Student: The target is an EVE domain-containing protein from Mycolicibacterium.

Target sequence: MRIDLDTLGAWVIKCNPAVTELAPMVATGRANSSWCVAENYRTRLMAPGQQVVFWVSAHRQQGIWGAGTVTAAPAPVDGALRVGVCLPLLSRPVTAAELKVVPGLAGIEPLRAPQQSNPSWLHAGEWDLVAPLLSAAR

Starting nanobody, numbered sequentially: QVQLVESGGGLVQSGDSLRLSCTASGRLSDFDVVGWYRQAPGKRRELVADIDTDGKTEYADSVKGRFTISRDNTKDTVYLQMNSLKPEDTAVYYCNAFSESLSRDYWGKGTQVTVSS

In silico complex, binder last:
């Protein structure tokens, strides 16, 4: 069953700190504004205004570190497909450990497949459960 | 561990037809979106056509009306019928299958299509 705009809750942009440095993002309070994305049917659906969460993997506090929106649809930049985002960081992460104990969130894609290419996604039902946790952590 | 094997590529003349096949080692019905991409030398890989489980298709504008994608789940195979071929269609054609349950896609090794004028 493919993603469609009726079932999409939010995209997930995943960061592995071994590949992309966290420190500059922490210093500015925002994740990087541009991310490489895979060339597939999902990225053709990405459009300005859609919800995005920022996921940090491979970290003691792995989980959701930020939330915001798509600012520019994926486009070729220097031979790679890149999406534009605005992703302010939360005041504290919503950790993978916290998410796993919420009924309905233990199976979300960034927990199941943390090393797959960007983007991952949350369906609308999952987003309804995640969004209040993000509000509490802003 | 799914493998996708393309076949049907070759050298043809402008205006000819070719039919590409992509056979999955597992069940093709386990994939939510299957399709074809192509990469010409020095260019990015681009979508040619895809088809979902409901039979909904998408085509690149450059191939609409000339190419047709179809799938046969009983043979675990996706097809690309390419009519009215042009030199601009010259590329390596790759099969892709996306599994939502595994949150990933799989790529074939590609098959060369060369269209001489």
């Amino acid at each position: 069953m493919r993603i469609d705009l009726d079932t999409l809750g939010a995209w997930v942009i995943k960061c592995n700190p071994a590949v992309t440095e966290l420190a500059p993002m922490v210093a500015t309070g925002r994740a990087n504004s541009s991310w490489c994305v895979a060339e597939n049917y999902r990225t053709r659906l990405m459009a300005p205004g859609q919800q995005v969460v920022f996921w940090v993997s491979a970290h003691r506090q792995q989980g959701i570190w930020g939330a915001g929106t798509v600012t520019a649809a994926p486009a070729p930049v220097d031979g790679a497909l890149r999406v534009g985002v605005c992703l302010p960081l939360l005041s504290r992460p919503v950790t993978a450990a916290e998410l796993k104990v919420v009924p309905g969130l233990a199976g979300i894609e960034p927990l199941r497949a943390p090393q797959q290419s960007n983007p991952s996604w949350l369906h609308a039902g999952e987003w309804d459960l995640v969004a209040p946790l993000l509000s509490a952590a802003r | 561990q799914v493998q996708l094997v393309e076949s049907g590529g070759g050298l043809v003349q402008s205006g000819d037809s070719l039919r590409l096949s992509c056979t999955a080692s597992g069940r093709l019905s386990d994939f939510d979106v299957v399709g074809w991409y192509r990469q010409a030398p020095g260019k990015r890989r681009e979508l040619v056509a895809d088809i979902d489980t409901d039979g909904k298709t998408e085509y690149a504008d450059s191939v609409k009306g000339r190419f047709t994608i179809s799938r046969d789940n009983t043979k675990d195979t996706v097809y690309l019928q390419m009519n009215s071929l042009k030199p601009e269609d010259t590329a390596v054609y790759y099969c892709n299958a996306f599994s939502e349950s595994l949150s990933r896609d799989y790529w074939g090794k590609g098959t060369q299509v060369t269209v001489s004028s």

Tutor: Every structure and binding verdict here comes from computation, not measurement.

Student: How does the first trial, F98L with S101E, change affinity?

Tutor: It probably lowers it. In the starting CDR3, Phe98 rests against the target's Asn40, Tyr41 and Arg42, while the Ser101 backbone hydrogen-bonds to its Arg112. The variant cannot be placed reliably. Losing the aromatic ring may matter, but either mutation could be responsible.

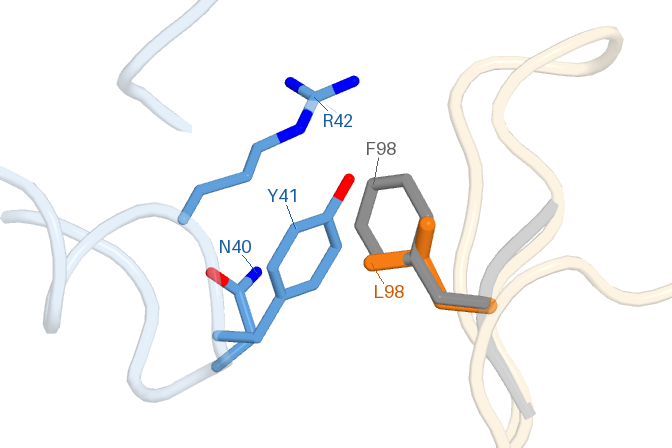
F98L beside Asn40, Tyr41 and Arg42, with the old side chain gray, the new one orange and target residues blue. Each close-up shows one of several predicted models, with close polar atoms joined by dashes; the text counts only contacts that most of the models share.

Student: I only have budget for variants that improve binding. Does D50W with S103A qualify?

Tutor: It qualifies; predicted binding rises sharply, making this the running best. In CDR2, Asp50's salt bridges to the target's Arg2 and Arg44 give way to tryptophan packing on Arg2. In CDR3, Ala103 gives up serine's hydrogen bonds to the target's Glu109 and Arg112 and lies against Glu109 and Gln116. Nonpolar contact may suit these spots, since burying polar groups costs them their water.

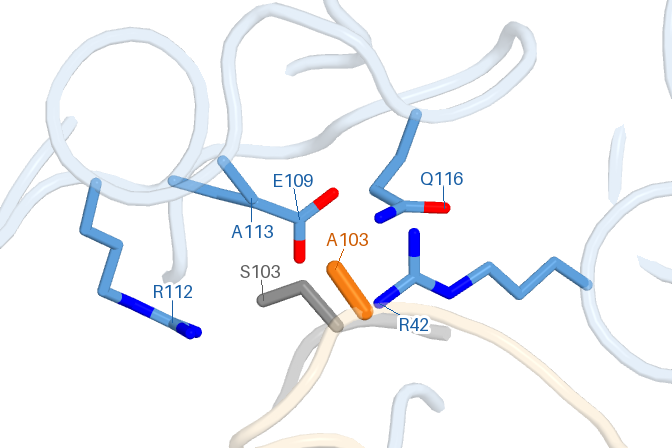
S103A near the target's Glu109, Arg112 and Gln116.

Student: Summarise the binding consequence of V33L with D105I.

Tutor: Greatly reduced predicted binding, with no dependable pose. Val33 in CDR1 sits against the target's Arg2 and Tyr41, and Asp105 in CDR3 grazes its Glu39 and Asn40. Leucine might crowd the first site, or isoleucine might suit the polar second site poorly.

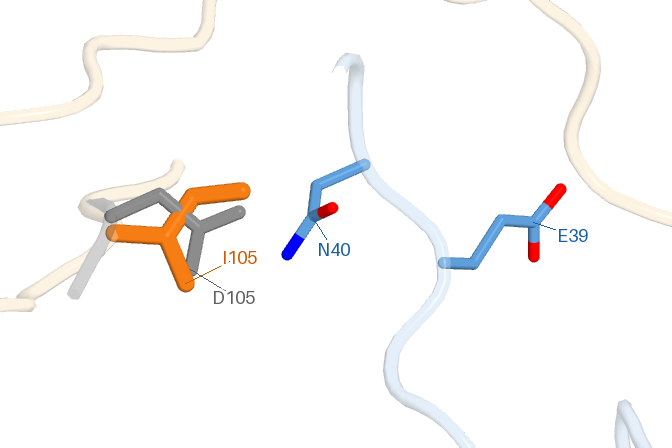
D105I laid onto the earlier pose, near the target's Glu39 and Asn40.

Student: What do E58D and A103S do to affinity?

Tutor: They probably lower it. Asp58 in CDR2 forms a salt bridge with the target's Arg44, which Glu58 hardly reaches, and Ser103 regains its hydrogen bonds to Glu109 and Arg112. These added contacts don't explain the decline.

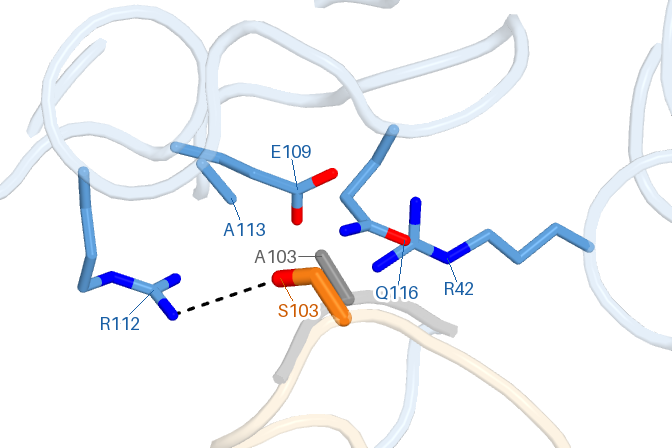
A103S near the target's Glu109, Arg112 and Gln116.

Student: Is W50D with E58N and A103S worth my budget?

Tutor: No; predicted binding falls steeply. Asp50 trades packing on the target's Arg2 for a salt bridge to its Arg44, Ser103 again bonds to Glu109 and Arg112, and Asn58 stays marginal. This undoes both earlier mutations, suggesting that at least one of them matters.

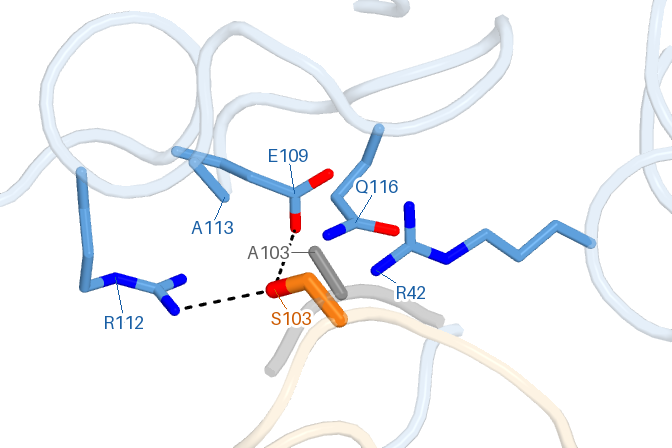
A103S beside the target's Glu109 and Arg112.

Student: Sum up E58N with S101L.

Tutor: Essentially unaltered predicted binding, so the running best stays. Position 58 loses only a faint touch on the target's Arg44. Leu101 keeps serine's hydrogen bond to the target's Arg112, which runs through the backbone and so needs no particular side chain.

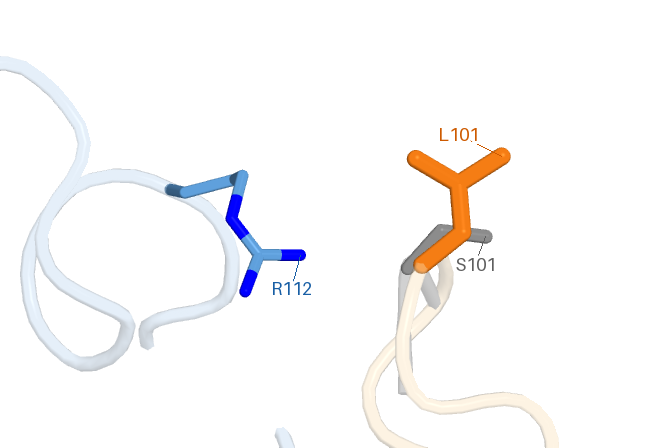
S101L next to the target's Arg112.

Student: How does D32G with F98W affect affinity?

Tutor: It probably lowers it a great deal, and no reliable pose emerges. Asp32 in CDR1 only brushes the target's Met1 and Arg2, whereas Phe98 packs against Asn40, Tyr41 and Arg42. Tryptophan may be too large there, or glycine may loosen CDR1.

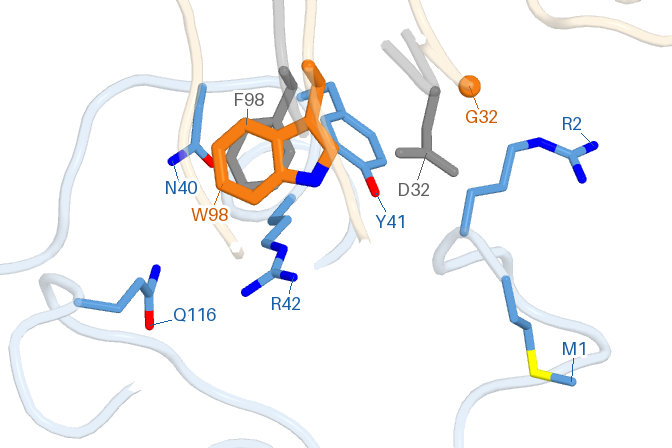
F98W and D32G with the target's Met1, Arg2, Asn40, Tyr41 and Arg42.

Student: Does V34A with W50Q and S101R qualify for the budget?

Tutor: It does; predicted binding goes up, and this becomes the running best. Gln50 swaps packing on the target's Arg2 for a hydrogen bond to its Arg44. The binder's framework joins in, Tyr37 bonding to that arginine and Arg45 pairing with the target's Glu39. Arg101 keeps the backbone bond to Arg112, and position 34 has no steady contact before or after. The polar network may help, but no mutation is isolated.

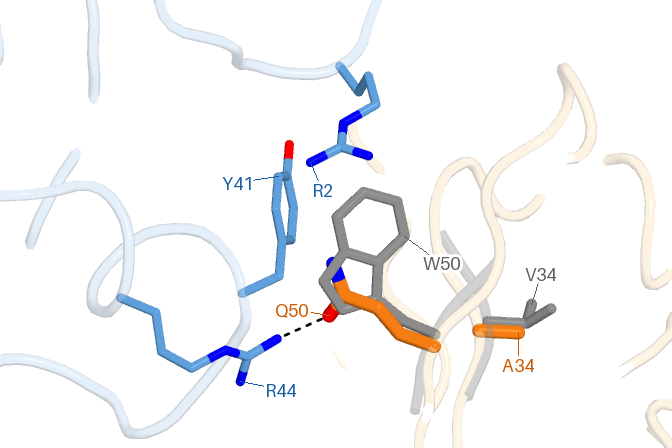
W50Q and V34A with the target's Arg2, Tyr41 and Arg44.

Student: What is the consequence of Q50T, R101S and A103Y?

Tutor: Much weaker predicted binding, without a trustworthy pose. Threonine may be too short for Gln50's bond to the target's Arg44, and tyrosine too bulky where Ala103 meets Glu109 and Gln116. Serine is less suspect, since it makes the same backbone bond as Arg101 in earlier designs.

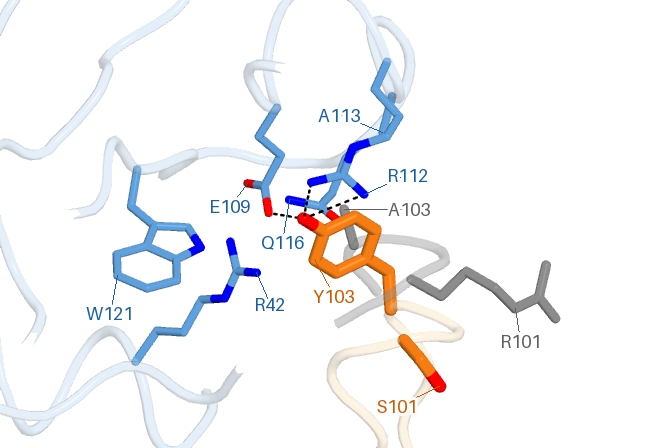
A103Y and R101S near the target's Glu109, Arg112 and Gln116.

Student: How do D32W, F98W and D105L change affinity?

Tutor: They probably cut it severely; the binder finds no convincing placement. Hydrophobic groups replace two aspartates at the fringe, near the target's Met1 and Asn40. Tryptophan also replaces Phe98 against the target's Tyr41 again, which adds to the suspicion of crowding without proving it.

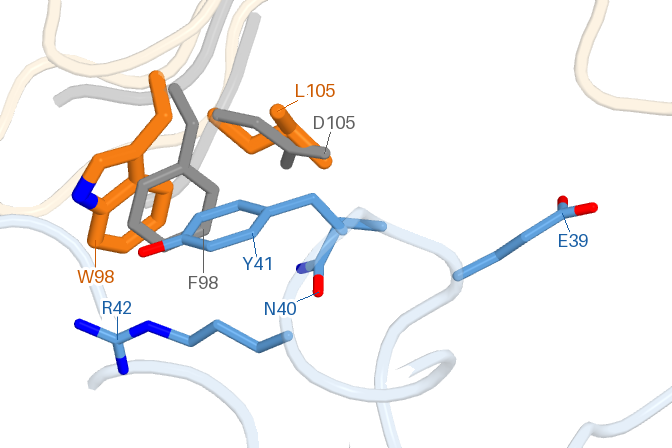
F98W and D105L laid onto the earlier pose, by the target's Glu39, Asn40, Tyr41 and Arg42.

Student: Would D52G with R104A and D105F earn a place in my budget?

Tutor: No; predicted binding drops heavily and the pose is uncertain. Glycine cannot keep the salt bridge from Asp52 in CDR2 to the target's Arg2. Alanine removes most of the side chain that Arg104 lays against the target's Gln116, and phenylalanine brings a ring toward polar Glu39 and Asn40. Any of these could hurt.

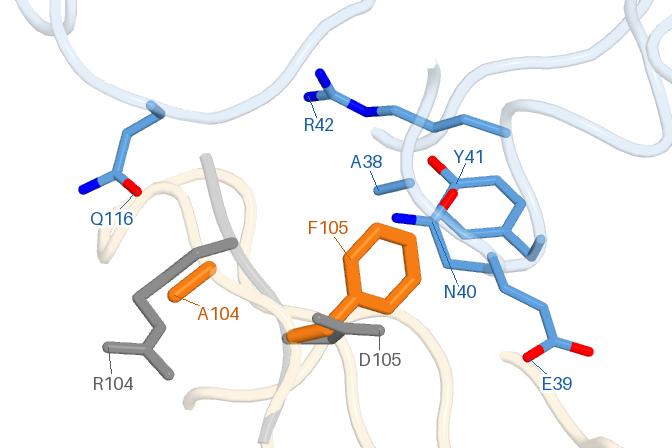
D105F and R104A laid onto the earlier pose, near the target's Glu39, Asn40 and Gln116.

Student: Summarise R101I with A103D.

Tutor: Strongly reduced predicted binding, with no settled pose. Aspartate puts a negative charge where Ala103 touches the target's Glu109, so repulsion is plausible. Branched isoleucine might also disturb position 101's backbone bond to Arg112.

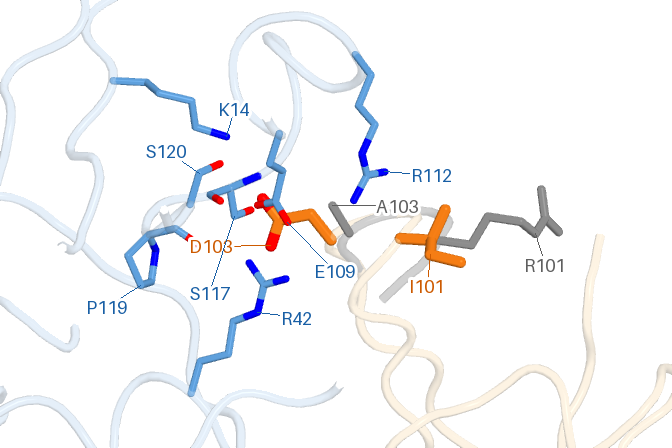
A103D and R101I laid onto the earlier pose, near the target's Arg42, Glu109 and Arg112.

Student: What happens to affinity with V33P and F98L?

Tutor: It probably falls a long way. Pro33 still touches the target's Tyr41 but loses valine's contact with Arg2. Leu98 keeps Asn40 and Tyr41 but, unlike phenylalanine, misses Arg42. The binder's Arg45 also loses its salt bridge to Glu39. Together these suggest a looser fit around the target's Tyr41.

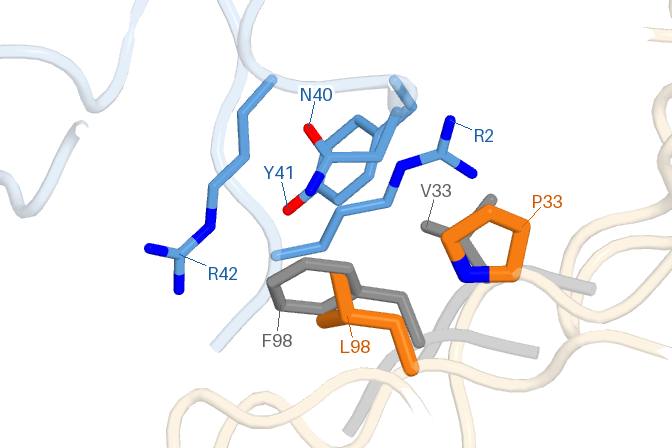
F98L and V33P with the target's Arg2, Asn40, Tyr41 and Arg42.

Student: Should my budget cover F98Y with R101P and D105Y?

Tutor: No; predicted binding is far lower, and the placement is unreliable. Tyr98 adds a hydroxyl to the ring that packs by the target's Tyr41, and Tyr105 adds bulk near its Asn40. Proline lacks a backbone NH and restricts the loop, which might disrupt position 101's bond to Arg112.

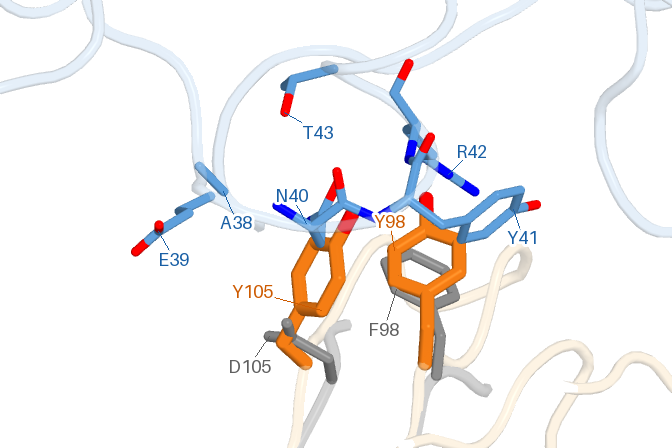
F98Y and D105Y laid onto the earlier pose, by the target's Glu39, Asn40, Tyr41 and Arg42.

Student: Sum up D52W, R101W and R104S.

Tutor: Greatly reduced predicted binding. Trp52 packs on the target's Arg2 and Tyr41 but forfeits the salt bridge to Arg2. The binder's Asp54 picks one up, while its Lys56 brings a like charge close. Trp101 adds packing on the target's Arg112 to the backbone bond, and Ser104 hydrogen-bonds to Gln116 instead of packing there. The new contacts apparently fail to make up for the old.

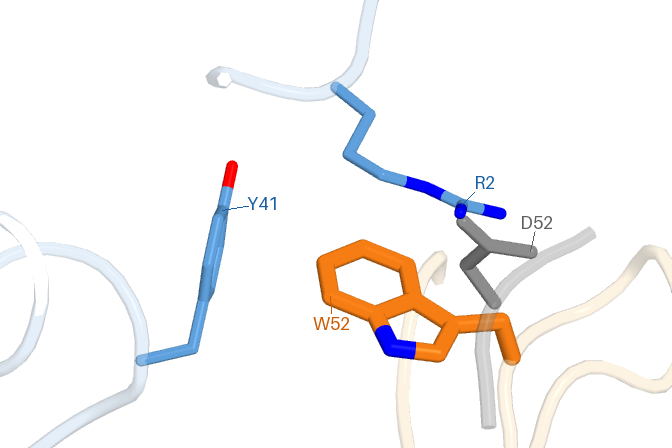
D52W against the target's Arg2 and Tyr41.

Student: How does Q50D with A103S shift affinity?

Tutor: It probably lowers it sharply. Asp50 replaces glutamine's hydrogen bond with salt bridges to the target's Arg2 and Arg44. Ser103 bonds to Glu109 but loses alanine's contact with Gln116, and the binder's Glu100 stops packing on Arg2. The salt bridges look attractive, but may not repay the cost of stripping water from the charges.

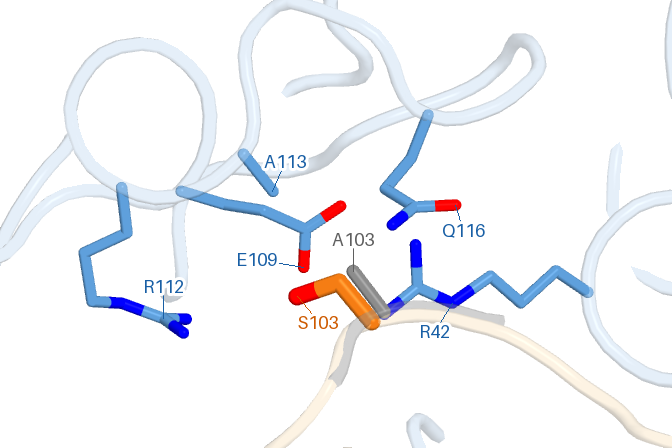
A103S by the target's Glu109, Arg112 and Gln116.

Student: Does D32E with L102R qualify for my budget?

Tutor: It qualifies; predicted binding goes up, giving a new running best. Glu32, like aspartate, just skims the target's Met1 and Arg2. Arg102 in CDR3 grazes the target's Gln116, as leucine does, and also Arg112. The binder's Asp105 now packs on Asn40. Such light contacts don't clearly explain the gain.

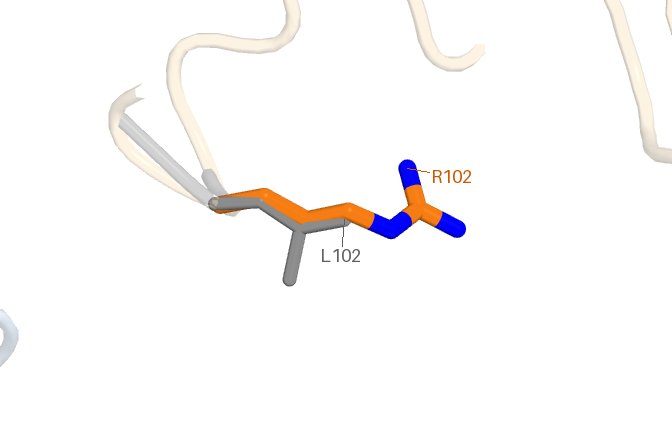
L102R, with no target residue close enough to be drawn.

Student: Which design is best overall?

Tutor: That last one, carrying D32E, V34A, D50Q, S101R, L102R and S103A. It has a confidently modelled interface and is predicted to bind far better than the start.

Final sequence: QVQLVESGGGLVQSGDSLRLSCTASGRLSDFEVAGWYRQAPGKRRELVAQIDTDGKTEYADSVKGRFTISRDNTKDTVYLQMNSLKPEDTAVYYCNAFSERRARDYWGKGTQVTVSS

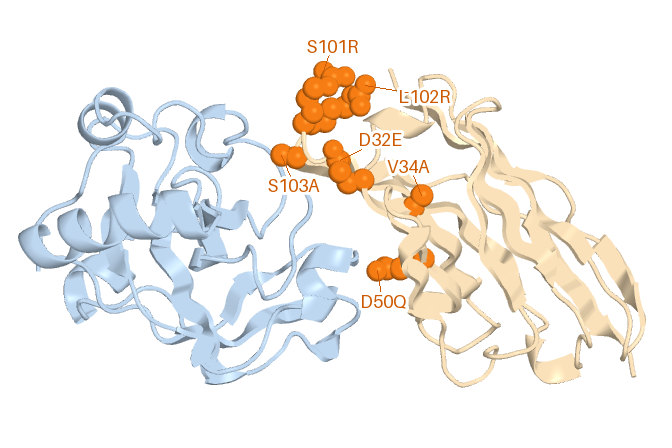
The final complex, target pale blue and binder pale orange, with side chains that differ from the start as orange spheres.

Student: What does this target want from a binder?

Tutor: The predictions favor Phe98 against the target's Asn40, Tyr41 and Arg42, with compact Val33 also on Tyr41. They favor acidic Asp52 facing the target's Arg2, and neutral Gln50 with Tyr37 bonding to its Arg44. The binder's Arg45 pairs with Glu39, and Glu100, never varied, bonds to Tyr41 and Arg42. The rest of CDR3 supplies a backbone bond from position 101 to the target's Arg112, small Ala103 against Glu109, Arg104 on Gln116 and polar Asp105 at Asn40.

They disfavor replacing Phe98, Val33 or Asp52, aspartate at 50, polar or bulky residues at 103, and hydrophobic ones at 105. All of these come in combinations, so individual blame is an inference. Extra salt bridges and hydrogen bonds alone do not ensure better predicted binding here.